The target is a bacterial N-acetylglutamate synthase-like GNAT family acetyltransferase.

Target sequence: MTSSDTAVTGSHQSEPRTGFVLTDAPTPQDVAAISDALDRFNIEHTGIADRRSLGVLVRDPATRQVVGGLTGRTSLGLFFLDLFYLPPRLRGGGLGTRILRQAEDEARARGCRTAVLYTITFQAPGFYQKHGWKRLGEVPCDPLGTSRVFMTKELTAPSGASVRAR

Starting minibinder sequence: SATPEEREEFRALVEWMQRESKKHGLDELAEFLIDQGMAVRKTEGFSAALELMRDFKEAFLEDQAQ

Here is the predicted structure of the unmutated complex.
Amino acid sequence: MTSSDTAVTGSHQSEPRTGFVLTDAPTPQDVAAISDALDRFNIEHTGIADRRSLGVLVRDPATRQVVGGLTGRTSLGLFFLDLFYLPPRLRGGGLGTRILRQAEDEARARGCRTAVLYTITFQAPGFYQKHGWKRLGEVPCDPLGTSRVFMTKELTAPSGASVRAR
Amino acid sequence: SATPEEREEFRALVEWMQRESKKHGLDELAEFLIDQGMAVRKTEGFSAALELMRDFKEAFLEDQAQ
Repeated sequence: MTSSDTAVTGSHQSEPRTGFVLTDAPTPQDVAAISDALDRFNIEHTGIADRRSLGVLVRDPATRQVVGGLTGRTSLGLFFLDLFYLPPRLRGGGLGTRILRQAEDEARARGCRTAVLYTITFQAPGFYQKHGWKRLGEVPCDPLGTSRVFMTKELTAPSGASVRAR
Repeated sequence: SATPEEREEFRALVEWMQRESKKHGLDELAEFLIDQGMAVRKTEGFSAALELMRDFKEAFLEDQAQ
């Protein structure tokens, strides 16, 4: 009897077969196993092992909990902006601009030439466009009239937005 | 150990942020950012806190100019 791999965590893992498991609740470990394998495949094909996470975290000073910020990753000269969220009480005062700029600058420092993201039409594509991101295209989603907007930005030149040294 | 000028600048930045954000209905944001500056001051020192607070001011002014 195994002690560490019983069905304590997996509700849909009933009987091992030669098949596979469909789940709507993969663990972070499940996801990491797939992403690490793909990274090894990419390393074998390119000779480049440069995958790195990137985060600009906003922590509440009192609770130390992350309340917002940006996460992404860099790989093969590309910055992928994965998640970017600020609670409403932290919007409207340039914090989002500072966070995005900091992430873009870090990606440039890592040698990234291009960035990509996707967002939803009701989130903030105008915010990214204001900061020099260009729309690549859209894919319709729910509700009707809504789209997933894919965007890119060249990182080899400074942003064309206003520049204040102080 | 912070100079008197640095202490005065930090106080002025806090007051500026409170005053300017009130004009824009951003009181909760300002309190959060000031708390960030206070926390950094406690853990990383006055110089780091001043740099952060100046950066917040710069970002605010840039956002309002757009």

All structures and outcomes described here are computed predictions, untested by experiment.

## Round 1: Glu28Ala, Leu29Asn, Glu62Met

In the binder's second helix, Glu28 lies against target Arg89, and Leu29 against target Leu90 and Gly93. In its third, Glu62 forms a salt bridge with target Arg101. Mutating all three leaves computed binding about level, and the starting design remains the parent sequence. Asn29 hydrogen-bonds to the Leu90 backbone and Met62 rests on target Thr97 and Arg101, perhaps offsetting the lost bridge.

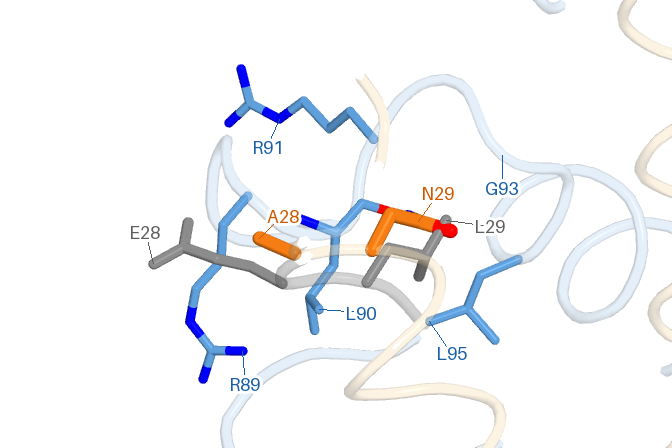
Leu29Asn and Glu28Ala near target Arg89, Leu90 and Gly93, with old side chains gray, new ones orange and target residues blue. Only one of the repeated predictions is pictured each time, with dashes for its possible hydrogen bonds; a bond that most other predictions lack is treated as absent in the text.

## Round 2: Gln36Leu

Binder Gln36, in helix 2, touches target Pro61 and hydrogen-bonds to the backbone of target Arg59. Predicted affinity hardly moves with leucine, which is not kept. Leu36 only grazes both residues, suggesting that the hydrogen bond contributes little.

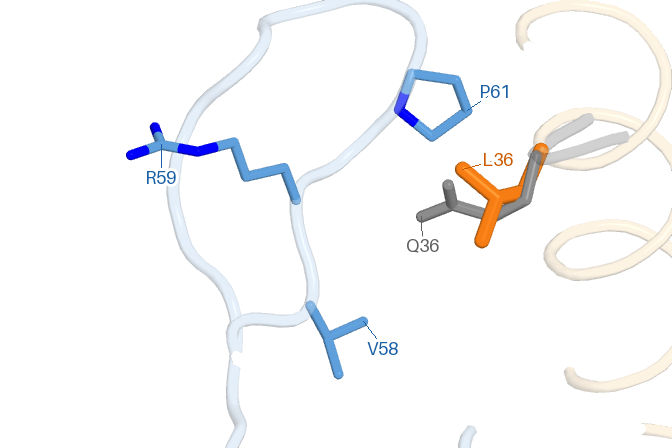
Gln36Leu beside target Val58, Arg59 and Pro61.

## Round 3: Phe56Lys

Phe56, in binder helix 3, leans on target Arg98. Lysine brings a large predicted loss and is discarded. The variant has no reliable placement on the target, plausibly because a positive charge replaces a hydrophobic ring beside an arginine.

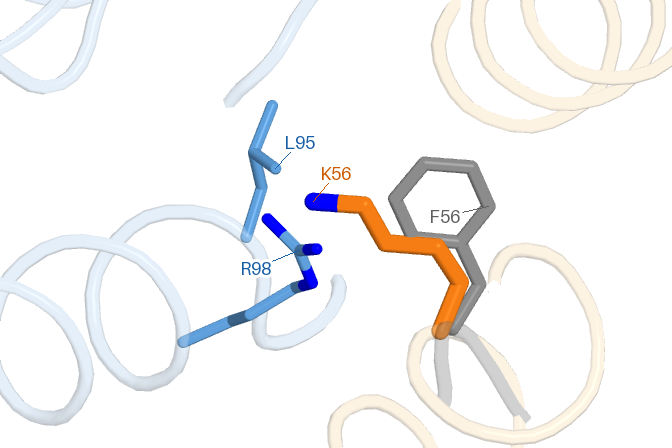
Phe56Lys overlaid on the parent's pose, near target Leu95 and Arg98.

## Round 4: Leu26Met, Glu62Arg

Binder Leu26, in helix 2, covers target Gly92, while Glu62 pairs with target Arg101. Computed binding goes down sharply, so the parent sequence stands. The binding geometry becomes uncertain. Arg62 may repel Arg101, but its effect cannot be separated from that of Met26.

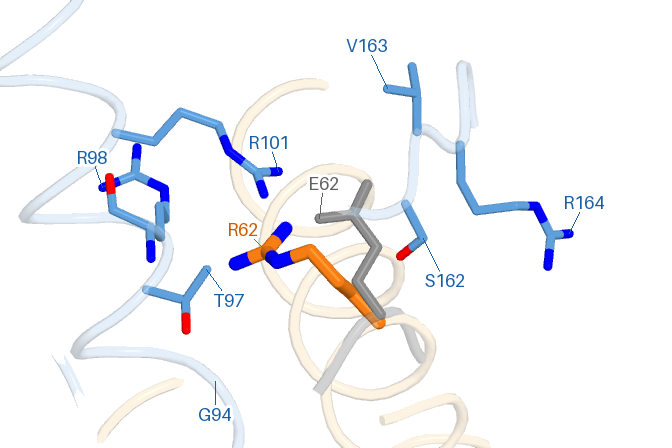
Glu62Arg superimposed on the parent's pose, near target Thr97, Arg98 and Arg101.

## Round 5: Asp35Lys, Asp63Pro

Binder Asp35 touches target Pro61, and Asp63 contacts target Gly94 while forming a salt bridge with target Lys130. The double mutant is predicted to bind far worse and is dropped. No dependable complex emerges. Proline removes a charge and could distort the end of helix 3, although Lys35 may also contribute.

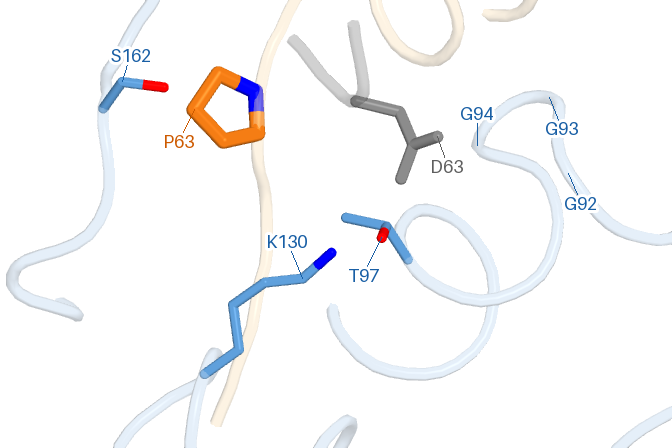
Asp63Pro overlaid on the parent's pose, near target Gly94, Thr97 and Lys130.

## Round 6: Glu28Asp

This mutation shortens the binder's acidic side chain next to target Arg89. The modelled interaction is essentially unchanged, and glutamate stays. Asp28 scarcely reaches Arg89, so close packing here seems dispensable.

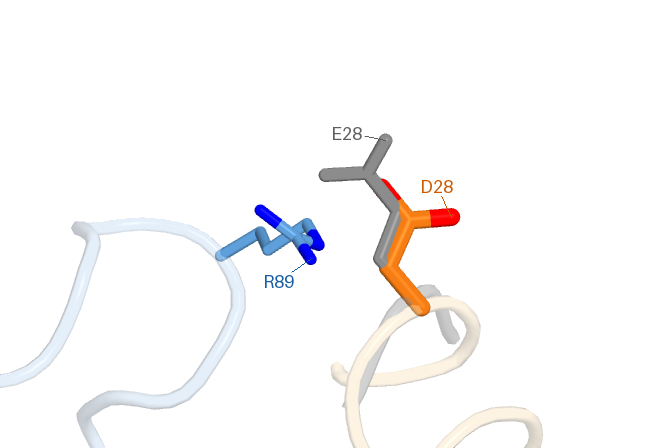
Glu28Asp beside target Arg89.

## Round 7: Phe32Met, Gln66Phe

Phe32, in binder helix 2, nestles among target Val58, Asp60, Pro61, Val67 and Leu90. The binder's terminal Gln66 hydrogen-bonds to target Lys130. Predicted affinity falls steeply, and neither mutation is retained. The binder cannot be placed with confidence. Flexible methionine may fill the largely hydrophobic patch less well than a ring, but Phe66 also gives up a polar side chain.

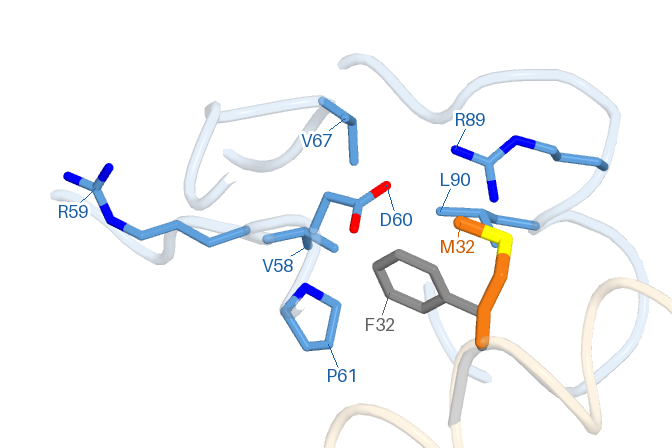
Phe32Met laid onto the parent's pose, among target Val58, Pro61, Val67 and Leu90.

## Round 8: Ala39Tyr

Ala39, further along binder helix 2, only brushes target Pro61. With tyrosine, computed binding goes up, and this variant becomes the parent sequence. Tyr39 lies against target Pro61 and Arg64 and hydrogen-bonds to the latter. Reaching this loop probably explains the gain, even though binder Leu33 slips away from target Leu95.

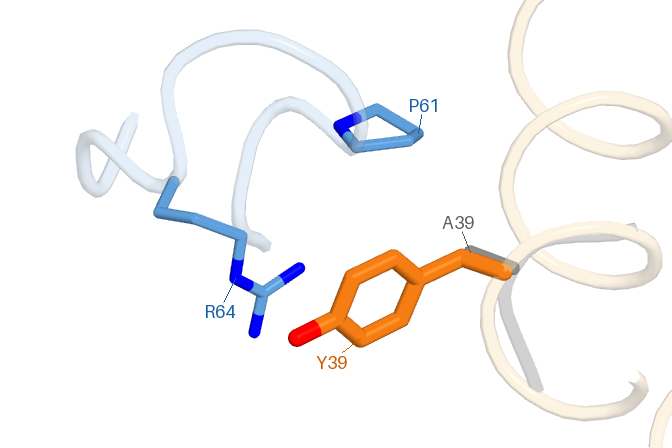
Ala39Tyr beside target Pro61 and Arg64.

## Round 9: Phe56Leu

Binder Phe56, against target Arg98, becomes a smaller hydrophobic residue. Predicted affinity holds about steady, leaving the parent sequence unchanged. Leu56 maintains the contact, and elsewhere binder Glu28 gains a salt bridge to target Arg89. Taken with round 3, this suggests that nonpolar character matters more here than aromaticity.

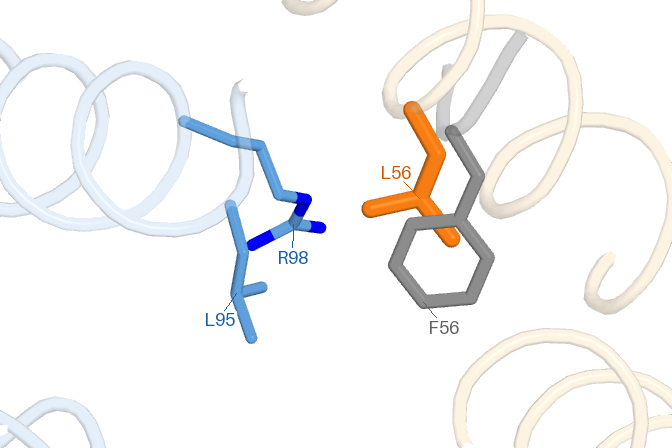
Phe56Leu beside target Leu95 and Arg98.

## Round 10: Glu28Met, Leu29Ile, Asp55His

Binder Glu28 and Leu29 contact target Arg89, Leu90 and Gly93, while Asp55 in helix 3 forms a salt bridge with target Arg98. The modelled interaction gets much weaker, and the variant is set aside. No trustworthy contacts are available to explain why. Losing the bridge or placing a β-branched isoleucine in a helix could each be costly.

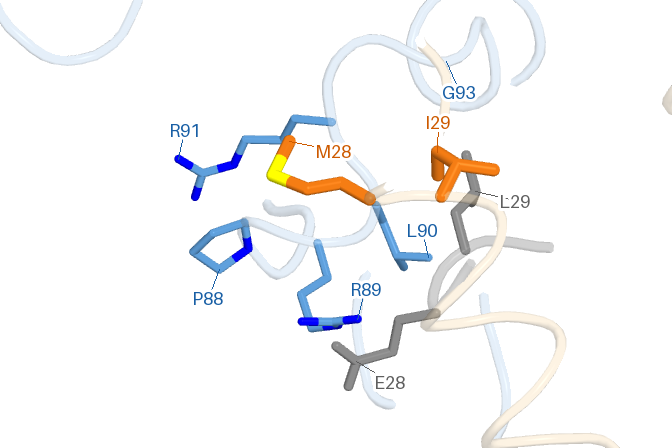
Leu29Ile and Glu28Met near target Arg89, Leu90 and Gly93.

## Round 11: Leu29Ala, Leu33Asn

Binder Leu29 rests on target Leu90 and Gly93, and Leu33, one turn along, hardly reaches target Leu95. The pair gives a predicted gain and is carried forward. Ala29 still touches Leu90, Asn33 hydrogen-bonds to the Gly93 backbone, and binder Phe32 now reaches Leu95. Less bulk and a polar partner may suit this glycine-rich loop, though neither mutation is tested alone.

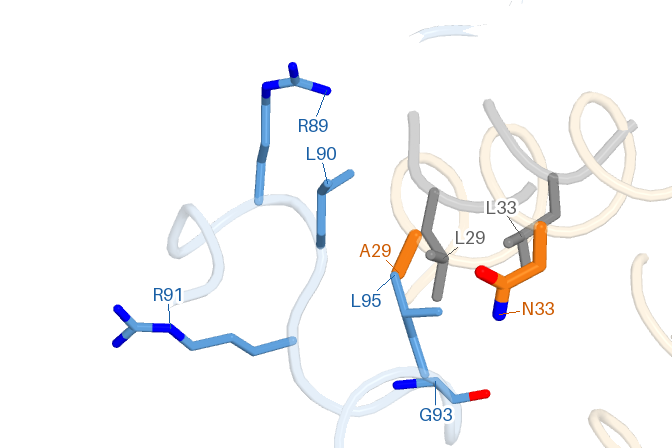
Leu29Ala and Leu33Asn near target Leu90, Gly93 and Leu95.

## Round 12: Phe32His, Asp55Ile

Binder Phe32 now sits among target Val58, Pro61, Val67, Leu90 and Leu95, and Asp55 still pairs with target Arg98. A large predicted loss follows, and both mutations are rejected. The model finds no convincing arrangement. Histidine may be too polar for the patch, and isoleucine cannot form a salt bridge, so either could be responsible.

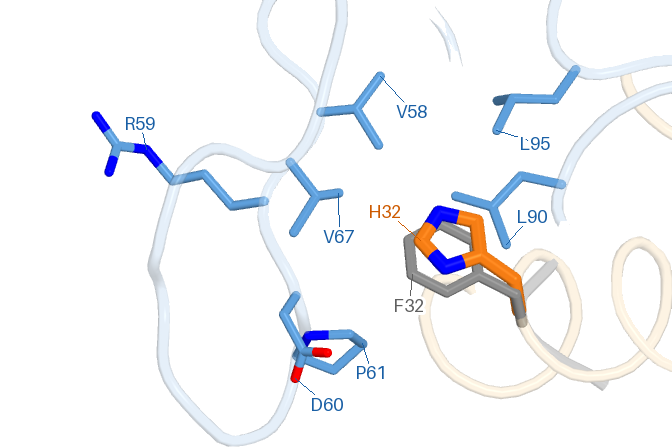
Phe32His overlaid on the parent's pose, among target Val58, Pro61, Val67, Leu90 and Leu95.

## Round 13: Phe56Leu

The mutation from round 9 returns, with binder Phe56 now touching target Leu95 as well as Arg98. Predicted affinity rises, and Leu56 joins the parent sequence. Leucine keeps both partners, so the contacts do not explain the gain. Since the backgrounds differ only by Ala29 and Asn33, the benefit appears to depend on that earlier change.

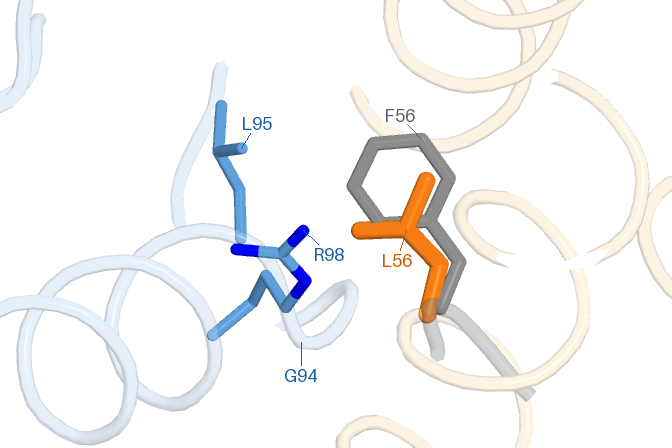
Phe56Leu near target Gly94, Leu95 and Arg98.

## Round 14: Leu26Gln

Binder Leu26, lying over target Gly92, is exchanged for a polar residue of similar size. The variant is predicted to bind far worse, so leucine stays. Its position on the target is unresolved. Leucine probably supplies a nonpolar surface needed against the glycine or within the binder's own fold.

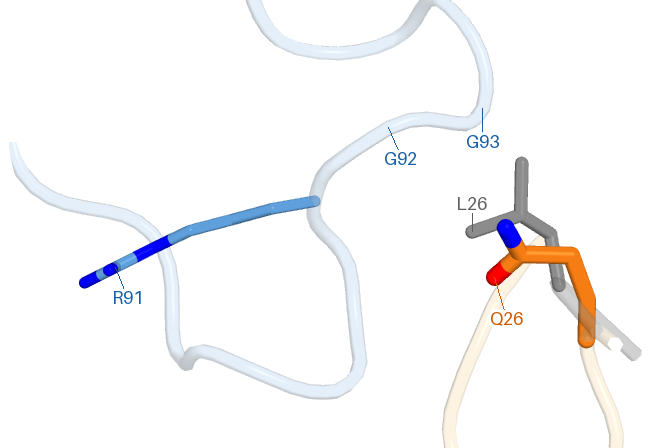
Leu26Gln superimposed on the parent's pose, near target Arg91, Gly92 and Gly93.

## Round 15: Glu31Lys, Gln36Leu, Thr43Glu

In binder helix 2, Glu31 and Thr43 have no lasting target contact, while Gln36 meets target Pro61 and the Arg59 backbone. The modelled interaction gets stronger, and all three mutations are kept. Leu36 retains Pro61 but loses the backbone hydrogen bond, binder Phe32 regains target Asp60, and Lys31 and Glu43 find no steady target partner. Gln36Leu alone is neutral in round 2, so the gain may reflect the altered charges or the newer background.

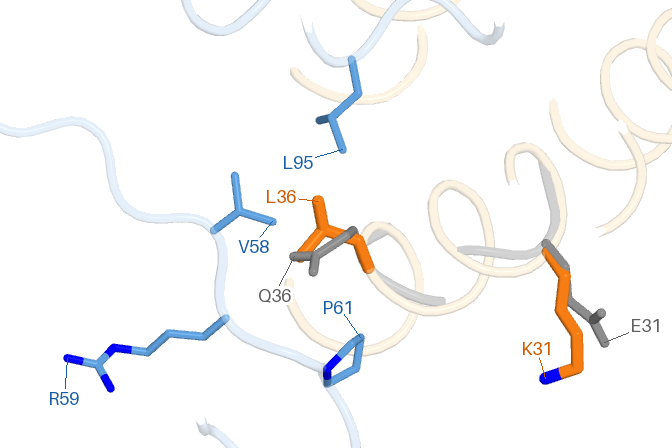
Gln36Leu and Glu31Lys with target Val58, Arg59, Pro61 and Leu95.

## Round 16: Asp35Ala

Binder Asp35 borders target Pro61. Trimming it to alanine makes little difference to computed binding, and the parent sequence is retained. Ala35 still touches the proline, suggesting that the carboxylate is unnecessary. The salt bridge from binder Glu28 to target Arg89 disappears without evident cost.

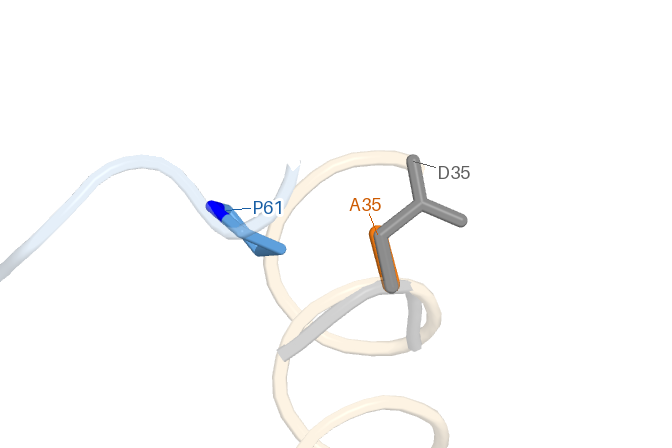
Asp35Ala beside target Pro61.

## Round 17: Tyr39Ala, Asp55Glu, Leu56Phe

Binder Tyr39 engages target Pro61 and Arg64, Asp55 forms salt bridges with target Arg98 and Arg166, and Leu56 meets target Leu95 and Arg98. Predicted affinity falls, and the mutations are not adopted. Ala39 loses Arg64 and most contact with Pro61, Glu55 keeps only Arg98, and Phe56 retains both partners. A new bridge from binder Glu43 to Arg64 apparently fails to compensate. Undoing two earlier gains is a likely cause, though Glu55 may share in it.

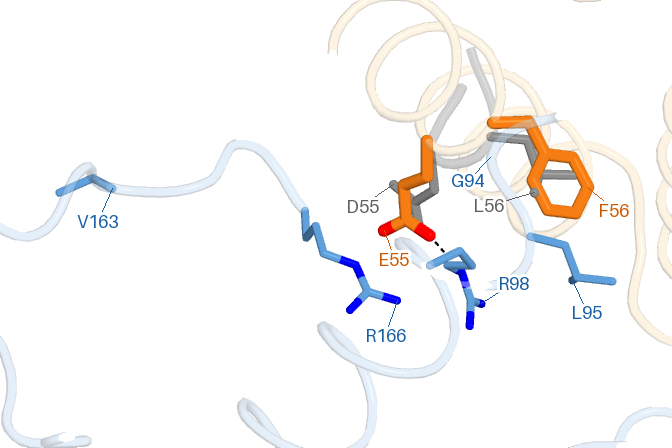
Leu56Phe and Asp55Glu near target Leu95, Arg98 and Arg166.

## The resulting design

The best design comes from round 15 and is predicted to bind far better than the start, with a confidently modelled interface. It carries Leu29Ala, Glu31Lys, Leu33Asn, Gln36Leu, Ala39Tyr, Thr43Glu and Phe56Leu.

Final sequence: SATPEEREEFRALVEWMQRESKKHGLDEAAKFNIDLGMYVRKEEGFSAALELMRDLKEAFLEDQAQ

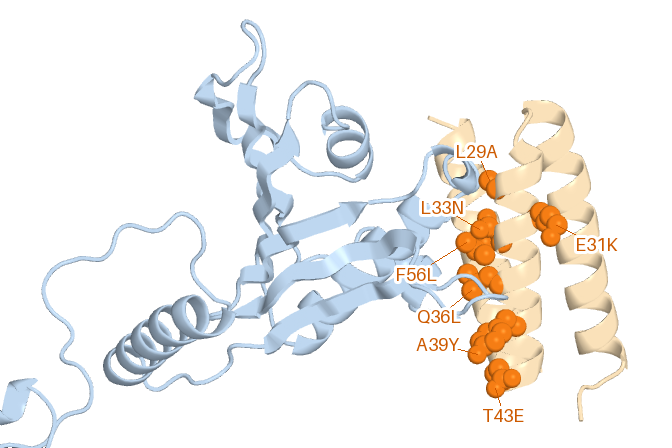
The final complex, with the target pale blue, the binder pale orange and side chains that differ from the start as orange spheres.

## What the target wants

Along binder helix 2, the predictions favor phenylalanine at 32 in the hydrophobic patch of target Val58, Pro61, Val67, Leu90 and Leu95, and tyrosine at 39 to reach target Pro61 and Arg64. Around the target's Gly92 to Gly94 loop, they favor leucine at 26 and a small residue at 29 combined with a hydrogen-bonding asparagine at 33.

On helix 3, they favor leucine at 56 against target Leu95 and Arg98, surrounded by acidic residues. Binder Asp55 pairs with target Arg98 and Arg166, Glu58 with Arg166, Glu62 with Arg101, and Asp63 with Lys130. Binder positions 28, 35 and 36 tolerate some variation.

The clearest things to avoid are polar glutamine at 26 and charged lysine at 56, each sufficient for a large predicted loss. Replacing Phe32, removing the charge at 55, reversing it at 62 or placing proline at 63 also looks unfavorable, although these changes appear only alongside other mutations.